The target is a DUF3499 family protein from Cryobacterium. Its binding site combines loops, strands and helices, and presents several arginines alongside nonpolar side chains.

Target sequence: MTFRPCSRVACLEPSVATLTFDYGESLAVLGPLSGRKEPHSFDLCSRHAERTRAPQGWQLMRHRLLADDPDSVR

Starting antibody Fv, heavy and light variable domains: VH: QVQLLQGGAGLLKPSETLSLTCAVYGGNYTLGTASWIRQPPGKGLEWIGEIENGVPPNYNPSLESRISISVDTSKNQVFLRVRFVTAADTAVYFCSGEFLSFSPSENLIIWGQGTMVTVSS VL: DIVMTQSPLSLPVTPGEPASISCRSSQSLLRYGGLVGLVWYLQKPGQAPHLLIYLASRRASGVPGRFSGSGSGTDFTLKISRVEVEDVGVYYCMQIFQYPYTFGQGTKLEIK

Folding the sequences together gives this model.
């Protein structure tokens, strides 16, 4: 598996989660690392995934399955 | 687009406390690490320290005994205090923030405009 | 502290010509997994620095394709394939591998 780095610019850690979002619903979803890099998404390391906050006026939905789980990957 | 606006006093006497503010506004974003960097006139950049909400700040050891950095997330403001200033603290002080922007989708580092701080001898 | 050393410190160029700036660290900036803790900034005259390159080789959002970064370990290079007038300013490398984060001395790029 090729490492994808955390999207945070000053971060040197590999990603473990993917954050996706929908402008129309002002919704952000944090879930397991996607199988490959998706457009309009952020990949986050464990620390940054844990500390992610949504902007004001947005909802953040967190899936508890941040581990590498084949049934959770899309 | 997210922007950082700096405020605070620019002229100090030795032994006073420097207090600077950095306000975050604009855009759909989430702030990660906020940092302070200074640049003496005509010279290079020096990292002062950084803070991420919920984590103790990290300071440059050369300044650690005299500085504090804090964040007020309810007001989207980041603060720097430097106690017991001397002429060696004369510099332009910048704040910087690392952001995930949601509109458009991108990761960013944005710097404030800088605040010139002069400590009289 | 990791010492960052840039060369040259002054770089006069003719518009349209390439430019190359070197940055050397006093110890490796390579993290396990191959990520490199090296960043490049440009400070244009009268402005705050802005990000050009991170992870040694990745262009930041909005940075023109004429900028490229390379290197791993201790030796790093920023290249501009064709210098434009708006590229003038001071270029800094910065390590983000370990605290305290440190900058190189800067390379002033100016038009001949």
């Amino acid at each position: 598996m090729t490492f994808r780095p955390c999207s945070r610019v000053a971060c040197l850690e590999p990603s473990v989660a993917t954050l996706t979002f929908d402008y129309g619903e002002s919704l952000a979803v944090l879930g397991p690392l996607s199988g490959r890099k998706e457009p309009h998404s952020f990949d986050l390391c464990s620390r940054h995934a844990e500390r992610t906050r949504a902007p004001q006026g947005w909802q953040l939905m967190r899936h508890r399955l941040l581990a590498d789980d084949p049934d959770s990957v899309r | 687009q997210v922007q950082l606006l700096q405020g605070g006093a620019g002229l100090l006497k030795p032994s006073e406390t420097l207090s600077l503010t950095c306000a975050v506004y604009g855009g759909n974003y989430t702030l990660g690490t906020a940092s302070w960097i200074r640049q003496p006139p005509g010279k290079g950049l020096e990292w002062i320290g950084e803070i991420e909400n919920g984590v103790p700040p990290n300071y440059n050891p050369s300044l650690e005994s005299r500085i504090s950095i804090s964040v007020d997330t309810s007001k989207n403001q980041v603060f720097l205090r430097v106690r017991f200033v001397t002429a060696a603290d004369t510099a332009v002080y910048f704040c910087s923030g690392e952001f995930l922007s949601f509109s458009p989708s991108e990761n960013l580092i944005i710097w404030g405009q800088g605040t010139m701080v002069t400590v009289s001898s | 502290d990791i010492v960052m050393t840039q060369s040259p410190l002054s770089l006069p160029v003719t518009p349209g010509e390439p430019a190359s700036i070197s940055c050397r660290s006093s110890q490796s900036l390579l993290r396990y997994g191959g990520l490199v803790g090296l960043v490049w900034y440009l400070q244009k005259p009268g402005q705050a620095p802005h990000l050009l390159i991170y992870l040694a080789s990745r262009r930041a959002s909005g940075v023109p394709g004429r900028f490229s970064g390379s290197g791993s370990g201790t030796d790093f290079t920023l290249k501009i394939s064709r210098v434009e007038v708006e590229d003038v300013g001071v270029y800094y490398c910065m390590q983000i591998f370990q605290y305290p984060y440190t900058f190189g001395q800067g390379t002033k790029l100016e038009i001949k």

Residues are numbered sequentially along each chain, not by an antibody convention. All structures and binding effects described here were computed, and none was measured in an experiment.

In the starting model, the third heavy-chain binding loop reached from target Arg8 and Val9 to a nonpolar patch around Phe42, Pro55 and Trp58. The light chain covered target Pro5, Leu12 and Glu13.

## Design 1: heavy-chain 102, light-chain 35

Swapping heavy-chain phenylalanine 102 to leucine and light-chain leucine 35 to phenylalanine was predicted to be beneficial. Leu102 exchanged target Leu19 and Phe42 for Phe21, keeping Pro55, Trp58 and a backbone hydrogen bond to Tyr23. The broader Phe35 retained target Pro5, Leu12 and Glu13 and added Phe3 and Pro14, plausible partners for an aromatic ring. Both swaps were carried forward.

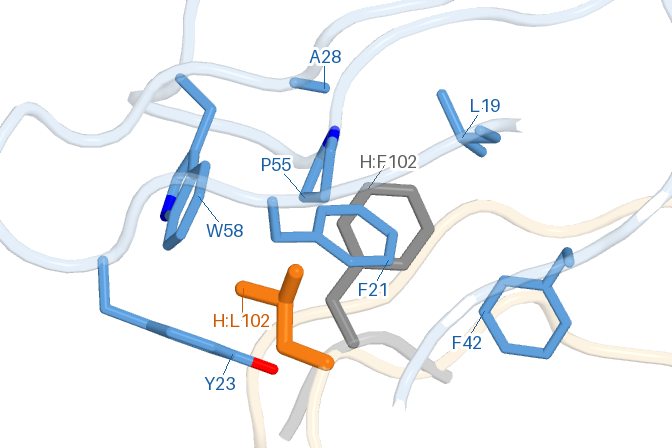
Heavy-chain phenylalanine 102 (gray) to leucine (orange), with target residues including Phe21, Pro55 and Trp58 in blue. Here and below, any dashes link polar atoms that lie close in one sampled model; only those that persist from model to model count as bonds in the text.

## Design 2: heavy-chain 29, 100, 104 and 108

With heavy-chain tyrosine 29 to histidine, leucine 100 to aspartate, proline 104 to leucine and leucine 108 to phenylalanine, the modelled interface deteriorated sharply. Previously, both leucines had rested against target Phe42 and Pro104 against target His40, while Tyr29 only grazed the target. A charge beside Phe42 may have been costly, but no reliable pose emerged to show this. Design 1 remained the best design so far.

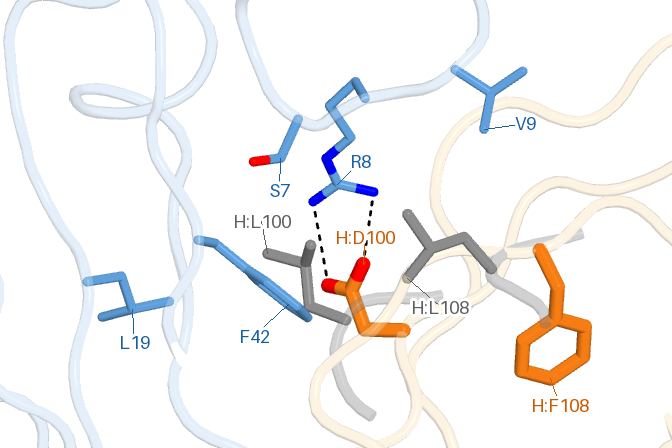
Heavy-chain leucine 100 to aspartate and leucine 108 to phenylalanine, near target Val9 and Phe42.

## Design 3: heavy-chain 55, light-chain 35

Heavy-chain valine 55 to leucine with light-chain phenylalanine 35 to lysine was predicted to be strongly deleterious, and both were dropped. The antibody could not be placed with confidence. Val55 had lain against target Arg51, and Phe35 across a largely nonpolar loop surface. Charged lysine probably suited that surface poorly, though its effect was not isolated.

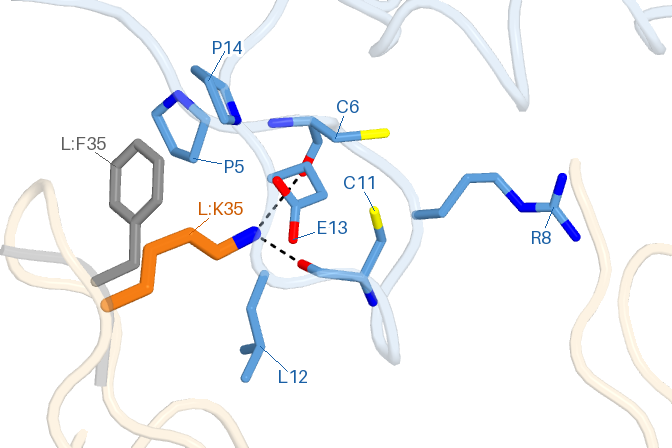
Light-chain phenylalanine 35 to lysine, near target Pro5, Leu12 and Pro14.

## Design 4: heavy-chain 52, light-chain 35

After heavy-chain glutamate 52 to tryptophan and light-chain phenylalanine 35 to histidine, the modelled interface deteriorated greatly. The swaps removed an acid paired with target Arg8 and Arg51 and made the ring at 35 smaller and more polar. Either could have mattered, and the pose was too uncertain to tell. Neither was kept.

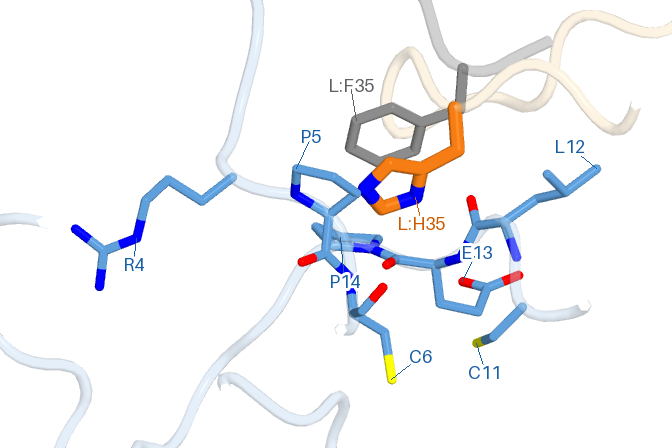
Light-chain phenylalanine 35 to histidine, laid onto the earlier pose beside target Pro5, Leu12 and Pro14.

## Design 5: heavy-chain 30 and 100

Swapping heavy-chain threonine 30 to phenylalanine and leucine 100 to glutamate was predicted to be deleterious, so design 1 stood. Phenylalanine lacks the hydroxyl available to Thr30, which had hydrogen-bonded to the backbone of target Arg53. An acid also replaced the leucine against target Phe42 again. Without a dependable pose, both remained possible causes.

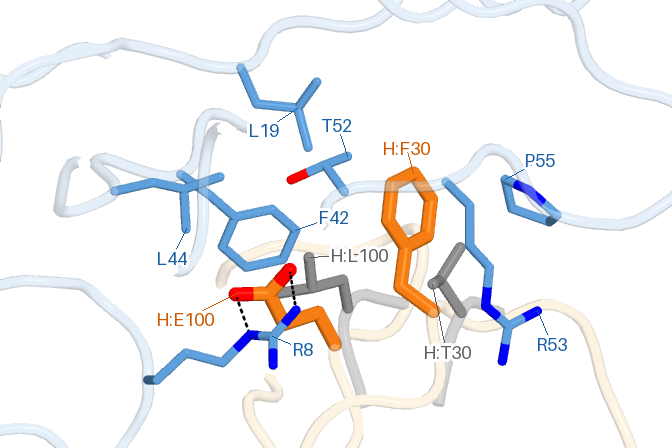
Heavy-chain threonine 30 to phenylalanine and leucine 100 to glutamate, near target Phe42, Arg53 and Pro55.

## Design 6: heavy-chain 30 and 52, light-chain 33 and 36

Heavy-chain threonine 30 to leucine and glutamate 52 to histidine, with light-chain glycine 33 to glutamine and valine 36 to leucine, were together predicted to be neutral. Leu30 left target Arg53 for Pro55 and a backbone hydrogen bond to Arg8. Gln33 settled against target Phe3 and Pro14, while position 36 stayed marginal. His52 lost both salt bridges, so gains and losses may have cancelled. The swaps were not retained.

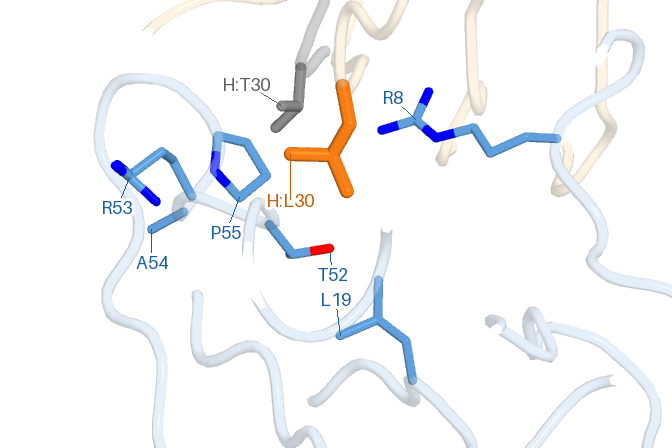
Heavy-chain threonine 30 to leucine, near target Arg8, Arg53 and Pro55.

## Design 7: heavy-chain 98

The single swap of heavy-chain glutamate 98 to isoleucine was predicted to be strongly deleterious and was discarded. Glu98 had formed a salt bridge with target Arg8 and a hydrogen bond to the backbone of target Val9. An isoleucine side chain can do neither, which probably explains why no convincing pose was found.

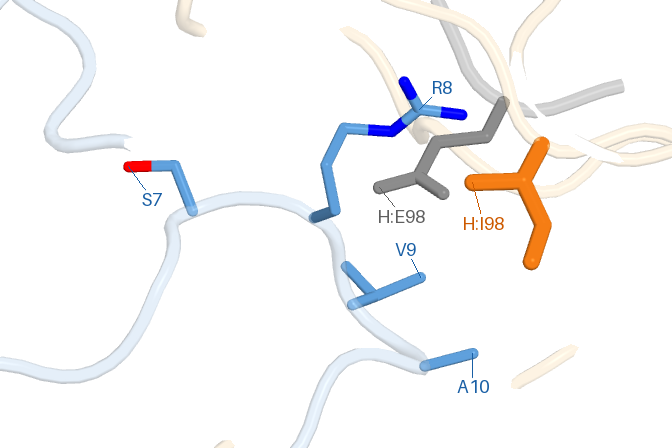
Heavy-chain glutamate 98 to isoleucine, near target Arg8, Val9 and Ala10.

## Design 8: heavy-chain 108, light-chain 55

With heavy-chain leucine 108 to phenylalanine and light-chain leucine 55 to isoleucine, the modelled interface deteriorated, leaving design 1 ahead. Leu108 had contacted target Val9 and Phe42, and Leu55 target Pro5. Both replacements were still nonpolar, suggesting that shape mattered at one or both sites, although the new pose was unreliable.

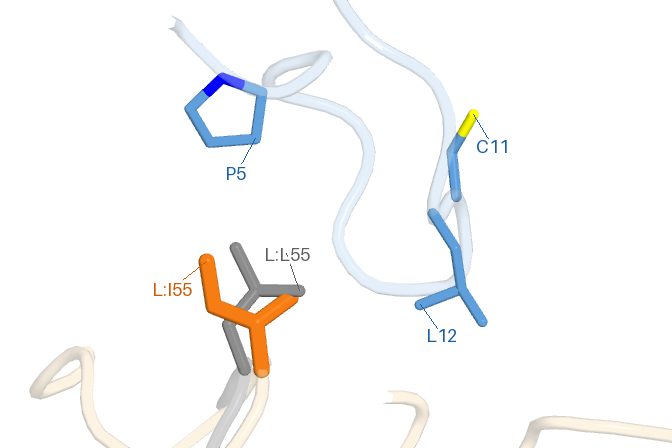
Light-chain leucine 55 to isoleucine, near target Pro5, Cys11 and Leu12.

## Design 9: heavy-chain 107, light-chain 33

Heavy-chain asparagine 107 to proline with light-chain glycine 33 to histidine was predicted to be beneficial. Asn107 had lacked a stable contact in design 1, whereas proline met target Val9. Gly33 had only brushed target Phe3, whereas histidine lay against Phe3 and Pro14. Either addition of packing could have helped. This became the best design so far.

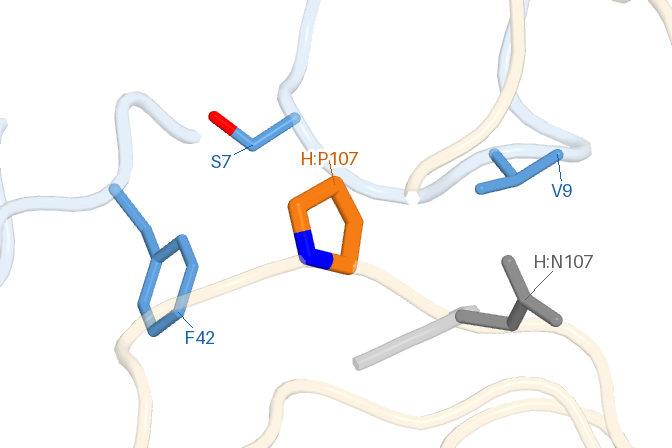
Heavy-chain asparagine 107 to proline near target Ser7, Val9 and Phe42, with the old binder laid onto the new pose.

## Design 10: heavy-chain 32, 56 and 98, light-chain 96

This design combined heavy-chain glycine 32 to leucine, proline 56 to aspartate and glutamate 98 to aspartate with light-chain isoleucine 96 to valine, and the modelled interface improved. Leu32 added packing against target Arg8 and Thr52. The shorter Asp98 lost target Val9 but kept the salt bridge to Arg8, and heavy-chain Glu50 formed another. Asp56 made no lasting contact, and Val96 drew back from target Ala10 and Leu12. Fuller enclosure of Arg8 may explain the gain. All four swaps went forward.

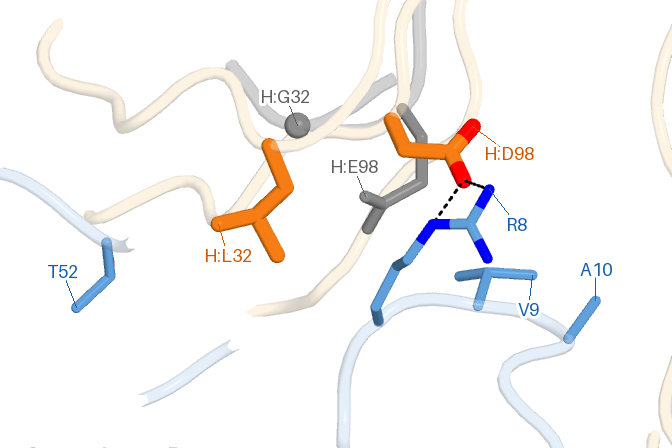
Heavy-chain glutamate 98 to aspartate and glycine 32 to leucine, near target Arg8, Val9 and Thr52.

## Design 11: heavy-chain 32

Heavy-chain leucine 32 to arginine was predicted to be deleterious relative to design 10. Arginine gained hydrogen bonds to target Ser7 but lost Thr52, and heavy-chain Asn53 lost its bonds to target Arg51 and Arg53. A positive charge against target Arg8 may also have been unfavorable. Leucine stayed.

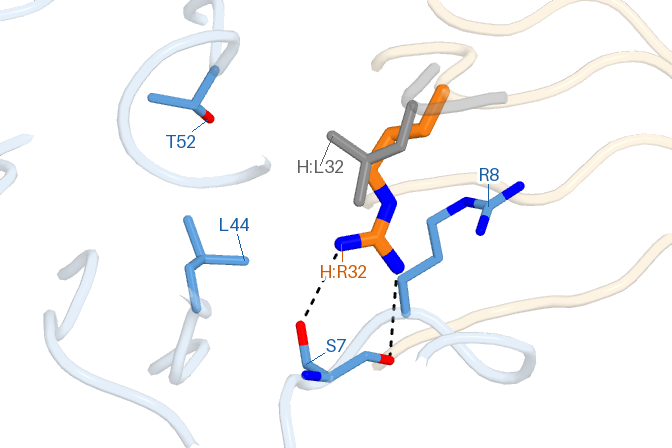
Heavy-chain leucine 32 to arginine, near target Ser7, Arg8 and Thr52.

## Design 12: heavy-chain 30

On swapping heavy-chain threonine 30 to isoleucine, the modelled interface improved. A hydrogen bond to the backbone of target Arg53 gave way to packing against Phe21, Thr52 and Pro55, although heavy-chain Leu32 lost touch with target Thr52. Covering nonpolar surface was apparently worth more than that bond. This became the best design so far.

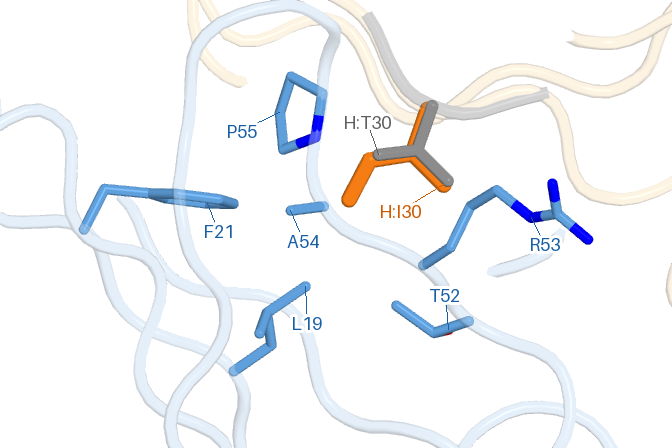
Heavy-chain threonine 30 to isoleucine, near target Phe21, Thr52 and Pro55.

## Design 13: heavy-chain 30, 32 and 105, light-chain 55

Heavy-chain isoleucine 30 to asparagine, leucine 32 to threonine and serine 105 to aspartate, with light-chain leucine 55 to glycine, were predicted to be strongly deleterious as a set. In a shifted pose, Asn30 hydrogen-bonded to the backbone of target Arg53 and Thr32 to target Arg8, while Asp105 paired with target Lys37. Gly55 lost target Pro5. The new polar bonds, which compete with water, seemingly could not repay the lost packing. None of the swaps was kept.

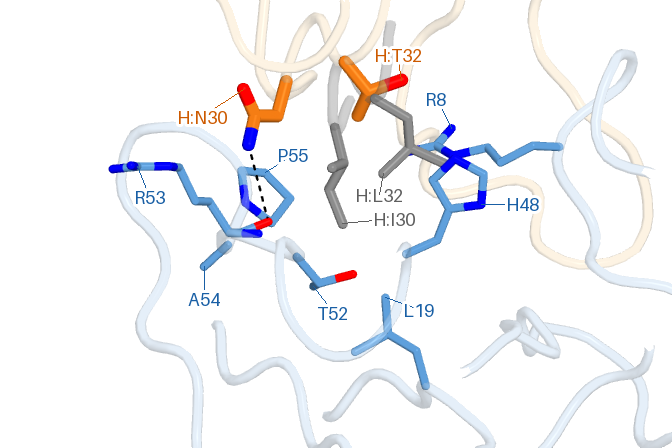
Heavy-chain isoleucine 30 to asparagine and leucine 32 to threonine, near target Arg8, Arg53 and Pro55.

## Design 14: heavy-chain 102

Returning heavy-chain leucine 102 to phenylalanine was predicted to be deleterious, so leucine remained. The ring kept all of leucine's partners and added target Leu19 and Phe42, so the contacts did not explain the result. Touching more residues did not guarantee a better prediction.

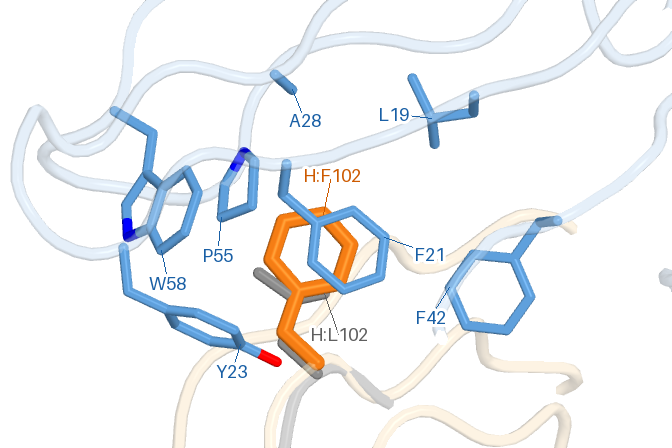
Heavy-chain leucine 102 to phenylalanine, near target Leu19, Phe21, Phe42 and Trp58.

## Design 15: light-chain 31

Light-chain arginine 31 to serine was predicted to be neutral and was not adopted. Arginine had leaned on target Leu12, which serine scarcely reached, suggesting that this contact contributed little.

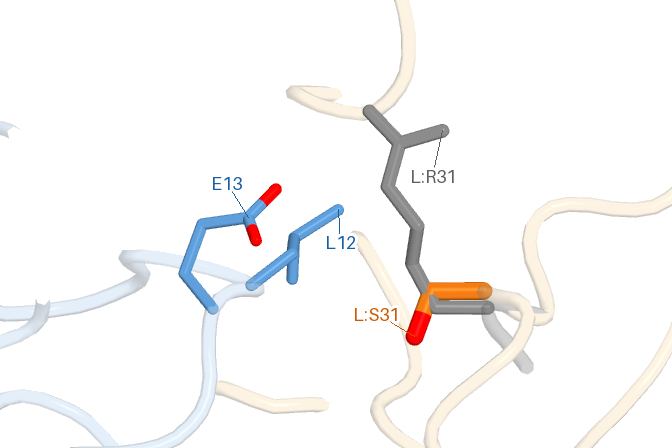
Light-chain arginine 31 to serine, near target Leu12 and Glu13.

## What the predictions favor

Design 12 was the best overall, with a modelled interface greatly improved over the start.

Final sequence: VH: QVQLLQGGAGLLKPSETLSLTCAVYGGNYILLTASWIRQPPGKGLEWIGEIENGVDPNYNPSLESRISISVDTSKNQVFLRVRFVTAADTAVYFCSGDFLSLSPSEPLIIWGQGTMVTVSS VL: DIVMTQSPLSLPVTPGEPASISCRSSQSLLRYHGFVGLVWYLQKPGQAPHLLIYLASRRASGVPGRFSGSGSGTDFTLKISRVEVEDVGVYYCMQVFQYPYTFGQGTKLEIK

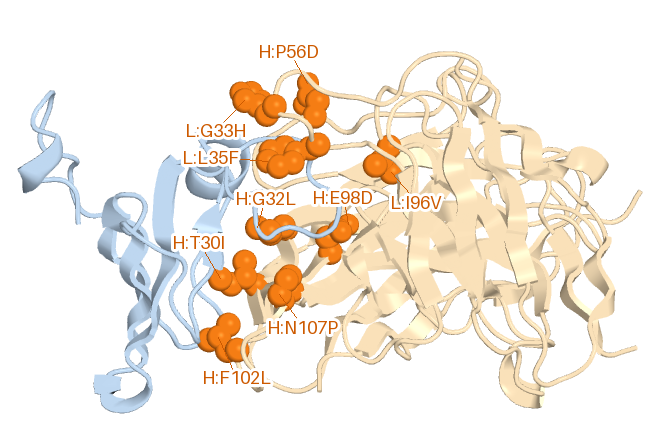
The final complex, with the target pale blue, the antibody pale orange and side chains that differ from the start as orange spheres.

The predictions favor an acid at heavy-chain 98 beside target Arg8, although the final model showed Asp98 only packing there, with heavy-chain Glu52 supplying the salt bridge. They also favor aliphatic heavy-chain side chains: leucine at 32 against target Arg8, and isoleucine at 30 and leucine at 102 against target Phe21 and Pro55.

Combined swaps give less certain support to rings at light-chain 33 and 35 over target Phe3 and Pro14, proline at heavy-chain 107 against target Val9, and leucines at heavy-chain 100 and 108 and light-chain 55.

The clearest things to avoid are heavy-chain isoleucine at 98, arginine at 32 and phenylalanine at 102. More tentatively, the predictions disfavor acids at heavy-chain 100, lysine or histidine at light-chain 35, and giving up nonpolar packing for extra hydrogen bonds.